The target is a glycosyltransferase family 1 protein from Mesorhizobium sp., possibly a single domain of it: MRILMVTDAWRPQVNGVVHTLERLTETLKSFDVAVDFLTPNIFRTLPLPTYPDIRLALTTPGHVARLIDAGKADHIHIVTEGPLGIMARRYCRNAGRPFTTSYHTRFPEYLSARLPVPESWAYRWLRDFHNSGQGTLVATQSLADDLSARGFTKLRPWTRGVDTDHFRPDKKKDLGFPGPVFLCVGRVANDLREASLAALNVDRAEARERAMRYSWKACAEMFLDTVEEALGTTRKLAA

The starting binder is a nanobody (VHH) of 113 residues: EVQLVESGGGVVQPGGSLRLSCVASRISFVYLLMAWYRQTPGNQRDWLATINYDGDANYADSVKGRFTVSRDNAKNTVYLQMNSLRPEDTALYYCRDENTGYWGQGTLVTVSS

Backbone model:
Amino acid sequence: MRILMVTDAWRPQVNGVVHTLERLTETLKSFDVAVDFLTPNIFRTLPLPTYPDIRLALTTPGHVARLIDAGKADHIHIVTEGPLGIMARRYCRNAGRPFTTSYHTRFPEYLSARLPVPESWAYRWLRDFHNSGQGTLVATQSLADDLSARGFTKLRPWTRGVDTDHFRPDKKKDLGFPGPVFLCVGRVANDLREASLAALNVDRAEARERAMRYSWKACAEMFLDTVEEALGTTRKLAA
Amino acid sequence: EVQLVESGGGVVQPGGSLRLSCVASRISFVYLLMAWYRQTPGNQRDWLATINYDGDANYADSVKGRFTVSRDNAKNTVYLQMNSLRPEDTALYYCRDENTGYWGQGTLVTVSS
């Protein structure tokens, strides 16, 4: 299976979205899933007049549509709601193709704090954007619950893996807690605690590596379940 | 991961021509923004040309009119046709996918009498 990820956030940016996509793609190789990326990097850019280090990609909906058609992906996943995400959604709706999306941040609150744009208008636009797809992966259960209360449908809470390079237990002070080192990341921390307890005779580094591999495998499985439901196919059913 | 392999480098006399090739694999060729760079010892890699899937090409002023980039989508290959070669064109030539940031290993071009 070949999946096209459409994202306005890509290298050389260093952020949680880019990191998630890189880890997910690597993990998906073990499921015989190839991933391609449609990103701003493949287009010509212009510098912004007041922010010359920020570059605006030059493209059109027609150009984006031709690139998506030429790639012949089995499935389209729209990662972000920026210009490429908007153009990819337009393509999918015009072509009658199902698609899935991700919802990563509380952008309406951020926007409303800085501009005279009511949060309700931003949420209405995002709701219409994501509800036009066949499923939306949401970073946390609390965000999924809030979006559901605002009329978003087809939400799938999505467990992300943990990047241990950003959480280095060797730099934490010993606070006198017995047992395994705890990582302060919600759902993932619970998964790591269970894996550590099961591996009582395994050293701390080996237990962490095993728990990390399990977490990203579960993330990839949840992603693929959403994709297959969107395609009208069912993953191999558990007996 | 993208895999890029350059070929076609060699020794040529001033005024001569060479055609470099770069074969891409393990990614959909349609999403590659292919570029050519060159590097002399002790210097940074200099951008020369860029070509997208549709064949839209851009060139550095230093090579415009002498170098031509092209692509063969059926063969997943990008070419750099270098004409009117000069001794200052002697360098290690690389292809790069600007979308992923991956580099080839390079092919050496030597222009000498």

Residues are numbered sequentially along each chain, not by an antibody scheme. All structures and binding effects here are model predictions and should not be taken as experimental findings.

The target site combines strand residues (Arg2, Leu4, Val35 to Leu38), loop residues (including Trp10, Arg11, Thr39 and Arg44) and helical residues (including Lys29, Asn41, Ile42, His63, Leu67, Ala70 and Gly71). The binder reaches it with all three CDR loops, and its framework Glu1 forms a salt bridge with target Lys29. Each candidate is compared with the parent sequence, meaning the best design up to that point.

## Candidate 1: position 28

The first swap is arginine in place of Ser28, a CDR1 residue that only grazes target Arg2, Asp36 and Gly71. Introducing it is predicted to lower affinity, so the starting design remains the parent sequence. The model cannot place this candidate reliably, which leaves no contacts to explain the loss.

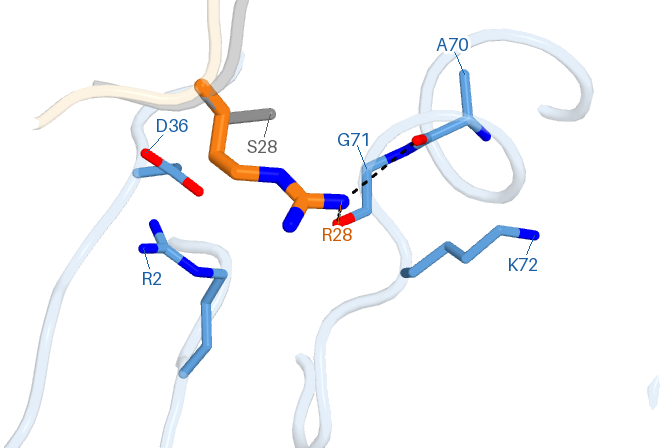
Arginine in place of binder Ser28 near target Arg2, Asp36 and Gly71, with the old side chain gray, the new one orange and target residues blue. Throughout, dashed lines are the polar contacts of just the one model drawn; the description keeps to bonds found in a majority of the models.

## Candidate 2: position 31

Tryptophan goes in place of Tyr31 in CDR1. The tyrosine lies against target Leu4, Asp36, Leu38, Leu67 and Gly71, and hydrogen-bonds to the Leu67 backbone. Predicted affinity goes down, and the swap is dropped. No dependable binding mode emerges. Tryptophan is bulkier and has no hydroxyl, so it may fit poorly in a space that suits tyrosine.

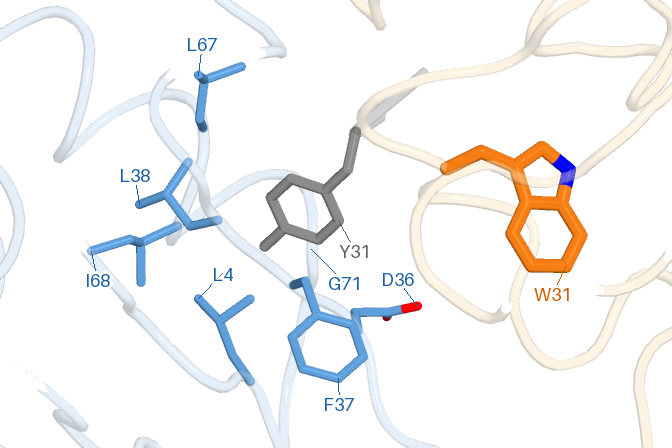
Tryptophan in place of binder Tyr31, among target Leu4, Asp36, Leu38 and Leu67.

## Candidate 3: positions 28 and 33

This candidate has two CDR1 swaps, arginine in place of Ser28 and proline in place of Leu33. The serine skims target Arg2, Asp36 and Gly71, while the leucine rests on target Ile42. The pair is predicted to be favorable for binding, and both swaps enter the parent sequence.

Arg28 lies along Arg2, Asp36 and Gly71 and hydrogen-bonds to the Gly71 backbone, despite the like charge of Arg2 nearby. Pro33 keeps the Ile42 contact, which binder Tyr31 now shares. Since arginine alone fared worse, proline makes the difference in this background, perhaps by restraining the backbone so that CDR1 seats well. Proline is not tested alone.

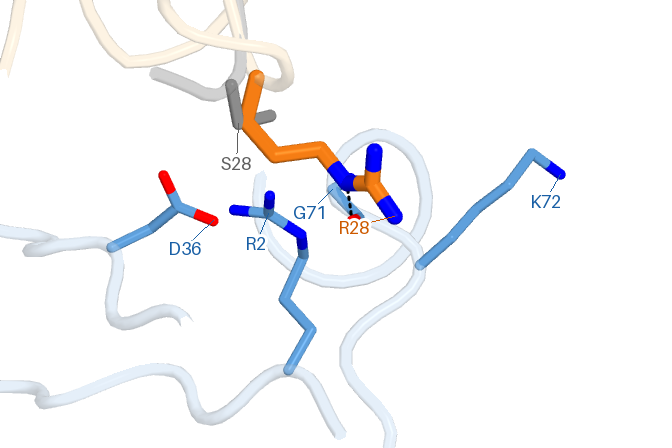
Arginine in place of binder Ser28, beside target Arg2, Asp36, Gly71 and Lys72.

## Candidate 4: position 31

Here threonine stands in place of Tyr31, which touches target Leu4, Asp36, Leu38, Ile42, Leu67 and Gly71 and bonds to the Leu67 backbone. Introducing threonine sharply lowers predicted affinity, and the tyrosine stays. The candidate's placement is uncertain. Threonine has a hydroxyl but is probably too short to fill this largely nonpolar patch or reach the same backbone partner.

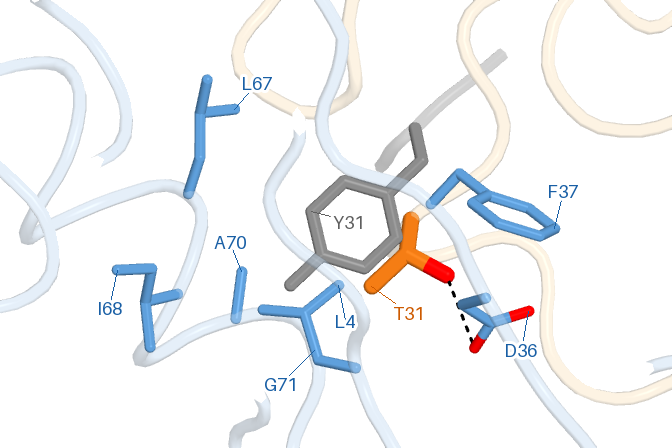
Threonine in place of binder Tyr31, with target Leu4, Asp36, Leu67 and Gly71.

## Candidate 5: positions 27 and 28

Serine goes in place of Ile27 and glutamate in place of Arg28, both in CDR1. The isoleucine just brushes target Arg2, whereas the arginine contacts Arg2, Asp36 and Gly71 and bonds to the Gly71 backbone. Predicted affinity falls steeply, and neither swap is kept.

The model finds no trustworthy arrangement for the complex. Glutamate might seem a good partner for Arg2, but it would also sit near the acidic Asp36 and cannot donate a side-chain hydrogen bond as arginine does. With two simultaneous swaps, the loss cannot be assigned to either.

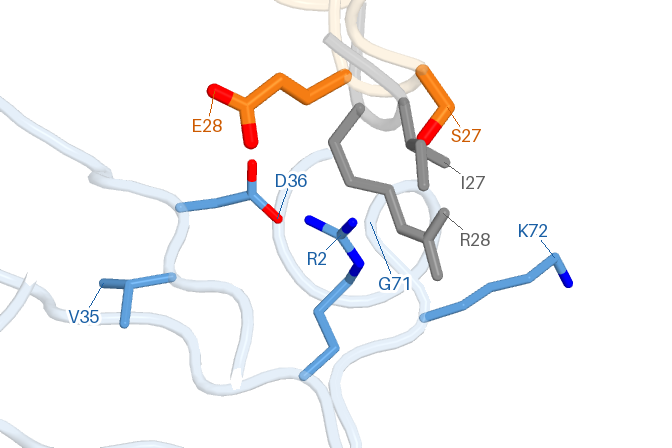
Serine in place of binder Ile27 and glutamate in place of Arg28, overlaid on the parent's pose near target Arg2, Asp36 and Gly71.

## Candidate 6: position 99

The swap is valine in place of Asn99 in CDR3. The asparagine's backbone hydrogen-bonds to target Trp10 and Asn41, while its side chain bonds to Trp10, Thr39 and the Phe37 backbone and touches Ile42. The effect is predicted to be strongly unfavorable, so Asn99 is retained. The candidate has no reliable docked position. Valine lacks the amide that both donates and accepts hydrogen bonds, and it likely breaks up this network.

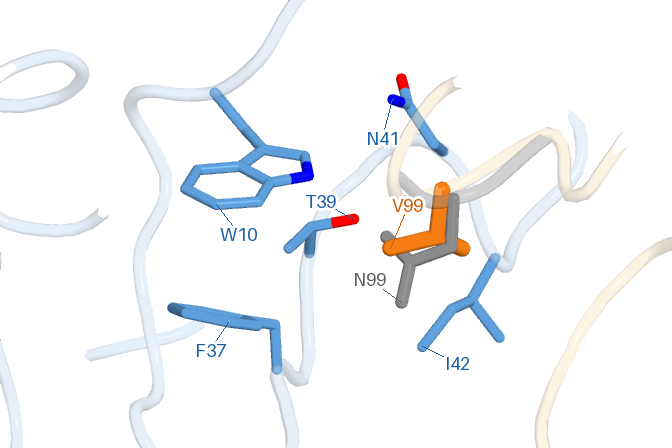
Valine in place of binder Asn99, overlaid on the parent's pose among target Trp10, Phe37, Thr39, Asn41 and Ile42.

## Candidate 7: position 33

Glutamate goes in place of Pro33, the CDR1 residue resting on target Ile42. Introducing it greatly lowers predicted affinity, and the parent sequence is unchanged. The modelled complex is too uncertain to show contacts. A charge against a hydrophobic side chain is plausibly costly, and any backbone restraint from proline is lost too.

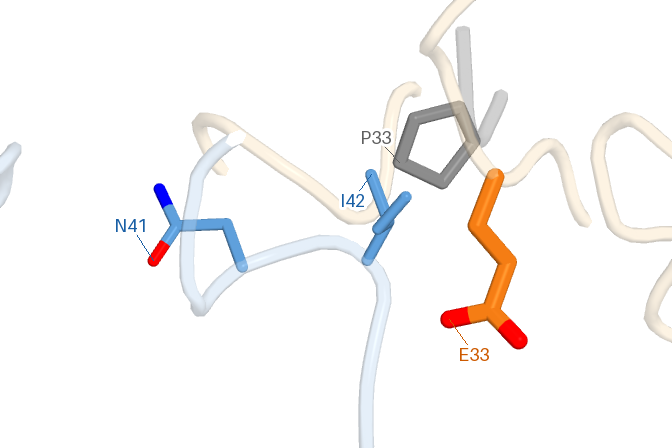
Glutamate in place of binder Pro33, next to target Asn41 and Ile42.

## Candidate 8: position 100

This candidate has lysine in place of Thr100 in CDR3, whose only listed interaction is a hydrogen bond from its backbone to target Arg11. Predicted affinity drops a long way, and the swap is discarded. The model settles on no convincing pose. Repulsion between lysine and Arg11 is one possible cause.

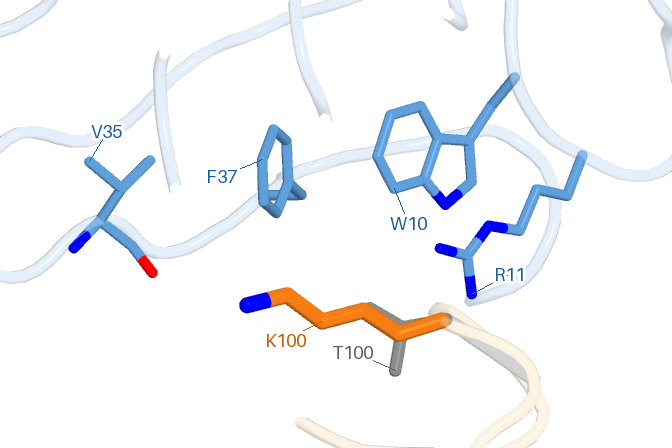
Lysine in place of binder Thr100, overlaid on the parent's pose near target Trp10, Arg11 and Phe37.

## Candidate 9: position 56

Glutamate goes in place of Asp56, a CDR2 residue that forms a salt bridge with target Arg44 in the parent sequence. The swap is predicted to be unfavorable, and aspartate stays. Glu56 makes no lasting contact with the target. Elsewhere, binder Tyr53 gains contact with target His63, while binder Tyr31 loses Leu38. The charge is unchanged, so the extra length may spoil the pairing and shift the binder a little.

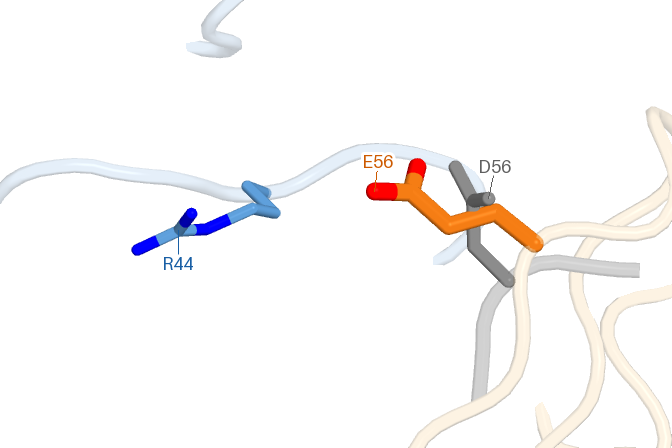
Glutamate in place of binder Asp56, with target Arg44.

## Candidate 10: position 27

The swap is alanine in place of Ile27, which has only a glancing contact with target Arg2. Introducing alanine is predicted to raise affinity, and it joins the parent sequence. Ala27 lightly touches Arg2 and Asp36, too small a change to explain the gain. Less bulk may help CDR1 settle against the target's strands.

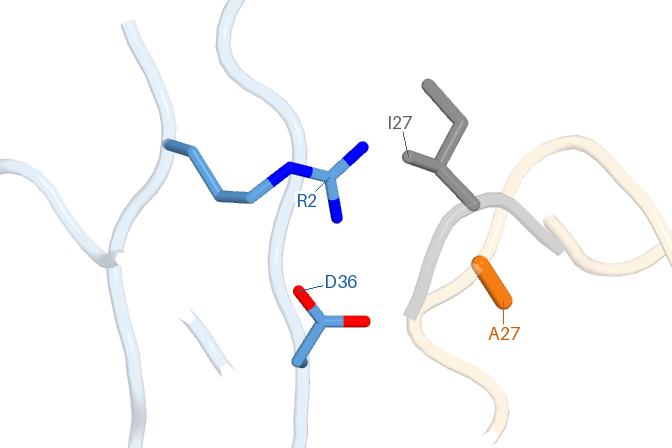
Alanine in place of binder Ile27, near target Arg2 and Asp36.

## Candidate 11: position 28

Glycine goes in place of Arg28. In the current parent sequence, the arginine lies against target Arg2, Asp36 and Gly71, bonds to Asp36 through its own backbone, and bonds to the backbone of Gly71. Predicted affinity is far lower, so arginine is kept.

Gly28 only skims Arg2 and Asp36, and the salt bridge from binder Asp56 to target Arg44 disappears. In this background, arginine's contacts appear to outweigh any repulsion from Arg2, although glycine may also loosen the loop.

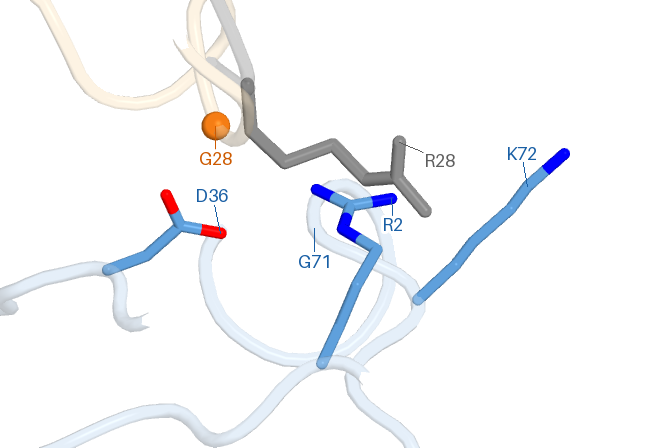
Glycine in place of binder Arg28, with target Arg2, Asp36 and Gly71.

## Candidate 12: position 100

Arginine stands in place of Thr100, whose backbone bonds to target Arg11. The predicted effect on binding is unfavorable, and the swap is not carried forward. Arg100 keeps that bond and adds contact with target Trp10 and Phe37, while binder Asn99 gains packing against Thr39. The added contacts do not account for a loss. As with lysine, positive charge near Arg11 may be the cost.

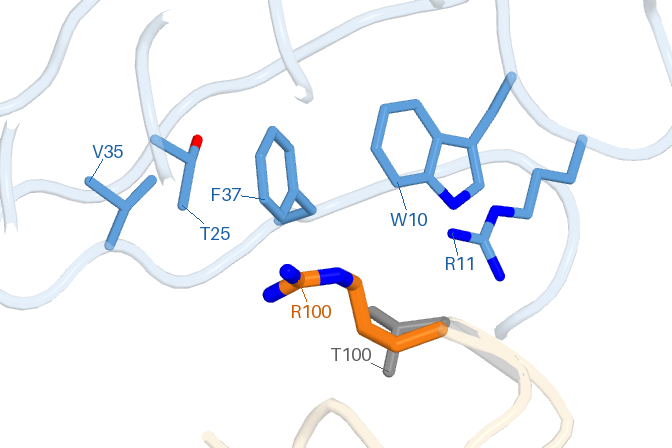
Arginine in place of binder Thr100, beside target Trp10, Arg11 and Phe37.

## Candidate 13: position 54

Isoleucine goes in place of Asp54 in CDR2, which hydrogen-bonds to target His63. Introducing it is predicted to weaken binding severely, and Asp54 remains. The candidate cannot be positioned with confidence. Isoleucine's side chain cannot make that bond, and probably suits this polar spot poorly.

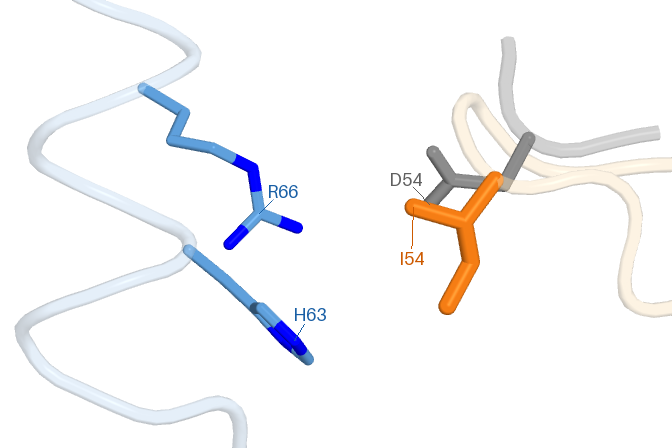
Isoleucine in place of binder Asp54, near target His63 and Arg66.

## Candidate 14: position 100

This candidate has tyrosine in place of Thr100, the CDR3 residue bonded through its backbone to target Arg11. Predicted affinity goes up, and the swap is adopted.

Tyr100 keeps the Arg11 bond, lies against target Trp10 and Phe37, and adds a hydrogen bond to the Phe37 backbone. It reaches the same aromatic pair as arginine did, but with an uncharged ring and a hydroxyl, which likely explains the different result. The salt bridge between binder Asp56 and target Arg44 is lost, so that pairing appears dispensable here.

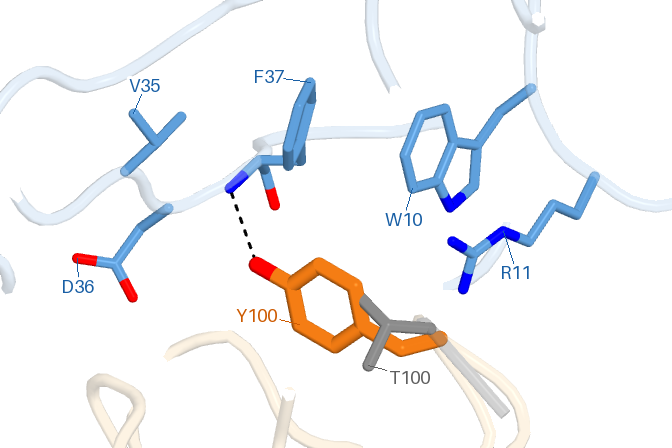
Tyrosine in place of binder Thr100, with target Trp10, Arg11 and Phe37.

## The resulting design

Candidate 14 is the best design overall: EVQLVESGGGVVQPGGSLRLSCVASRARFVYLPMAWYRQTPGNQRDWLATINYDGDANYADSVKGRFTVSRDNAKNTVYLQMNSLRPEDTALYYCRDENYGYWGQGTLVTVSS

It carries alanine in place of Ile27, arginine in place of Ser28, proline in place of Leu33 and tyrosine in place of Thr100. It is predicted to bind far better than the starting nanobody, and its interface is modelled with confidence.

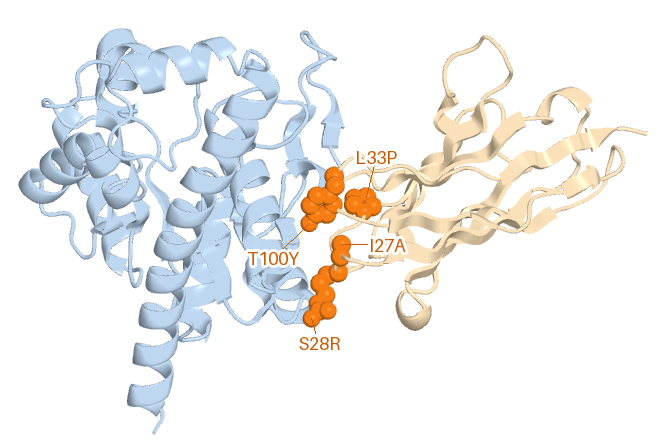
The whole final complex, with the target pale blue, the binder pale orange and the side chains that differ from the start as orange spheres.

## What this target wants

The predictions favor an interface carried mainly by CDR1 and CDR3. In CDR1, they favor tyrosine at 31 for the patch around target Leu4, Leu38 and Leu67, over both tryptophan and threonine. They also favor a small alanine at 27, and arginine at 28 when accompanied by proline at 33, which rests on target Ile42.

In CDR3, they favor asparagine at 99 for its hydrogen bonds to target Trp10, Phe37 and Thr39, and tyrosine at 100 against Trp10 and Phe37. In CDR2, aspartate is preferred at 54, facing target His63, and over glutamate at 56. The contacts of binder Glu1 with target Lys29 and binder Val30 with target Ala70 persist, but their importance is untested.

The predictions argue against positive charge at 100, negative charge at 33, glycine at 28, and nonpolar replacements for the hydrogen-bonding side chains at 54 and 99.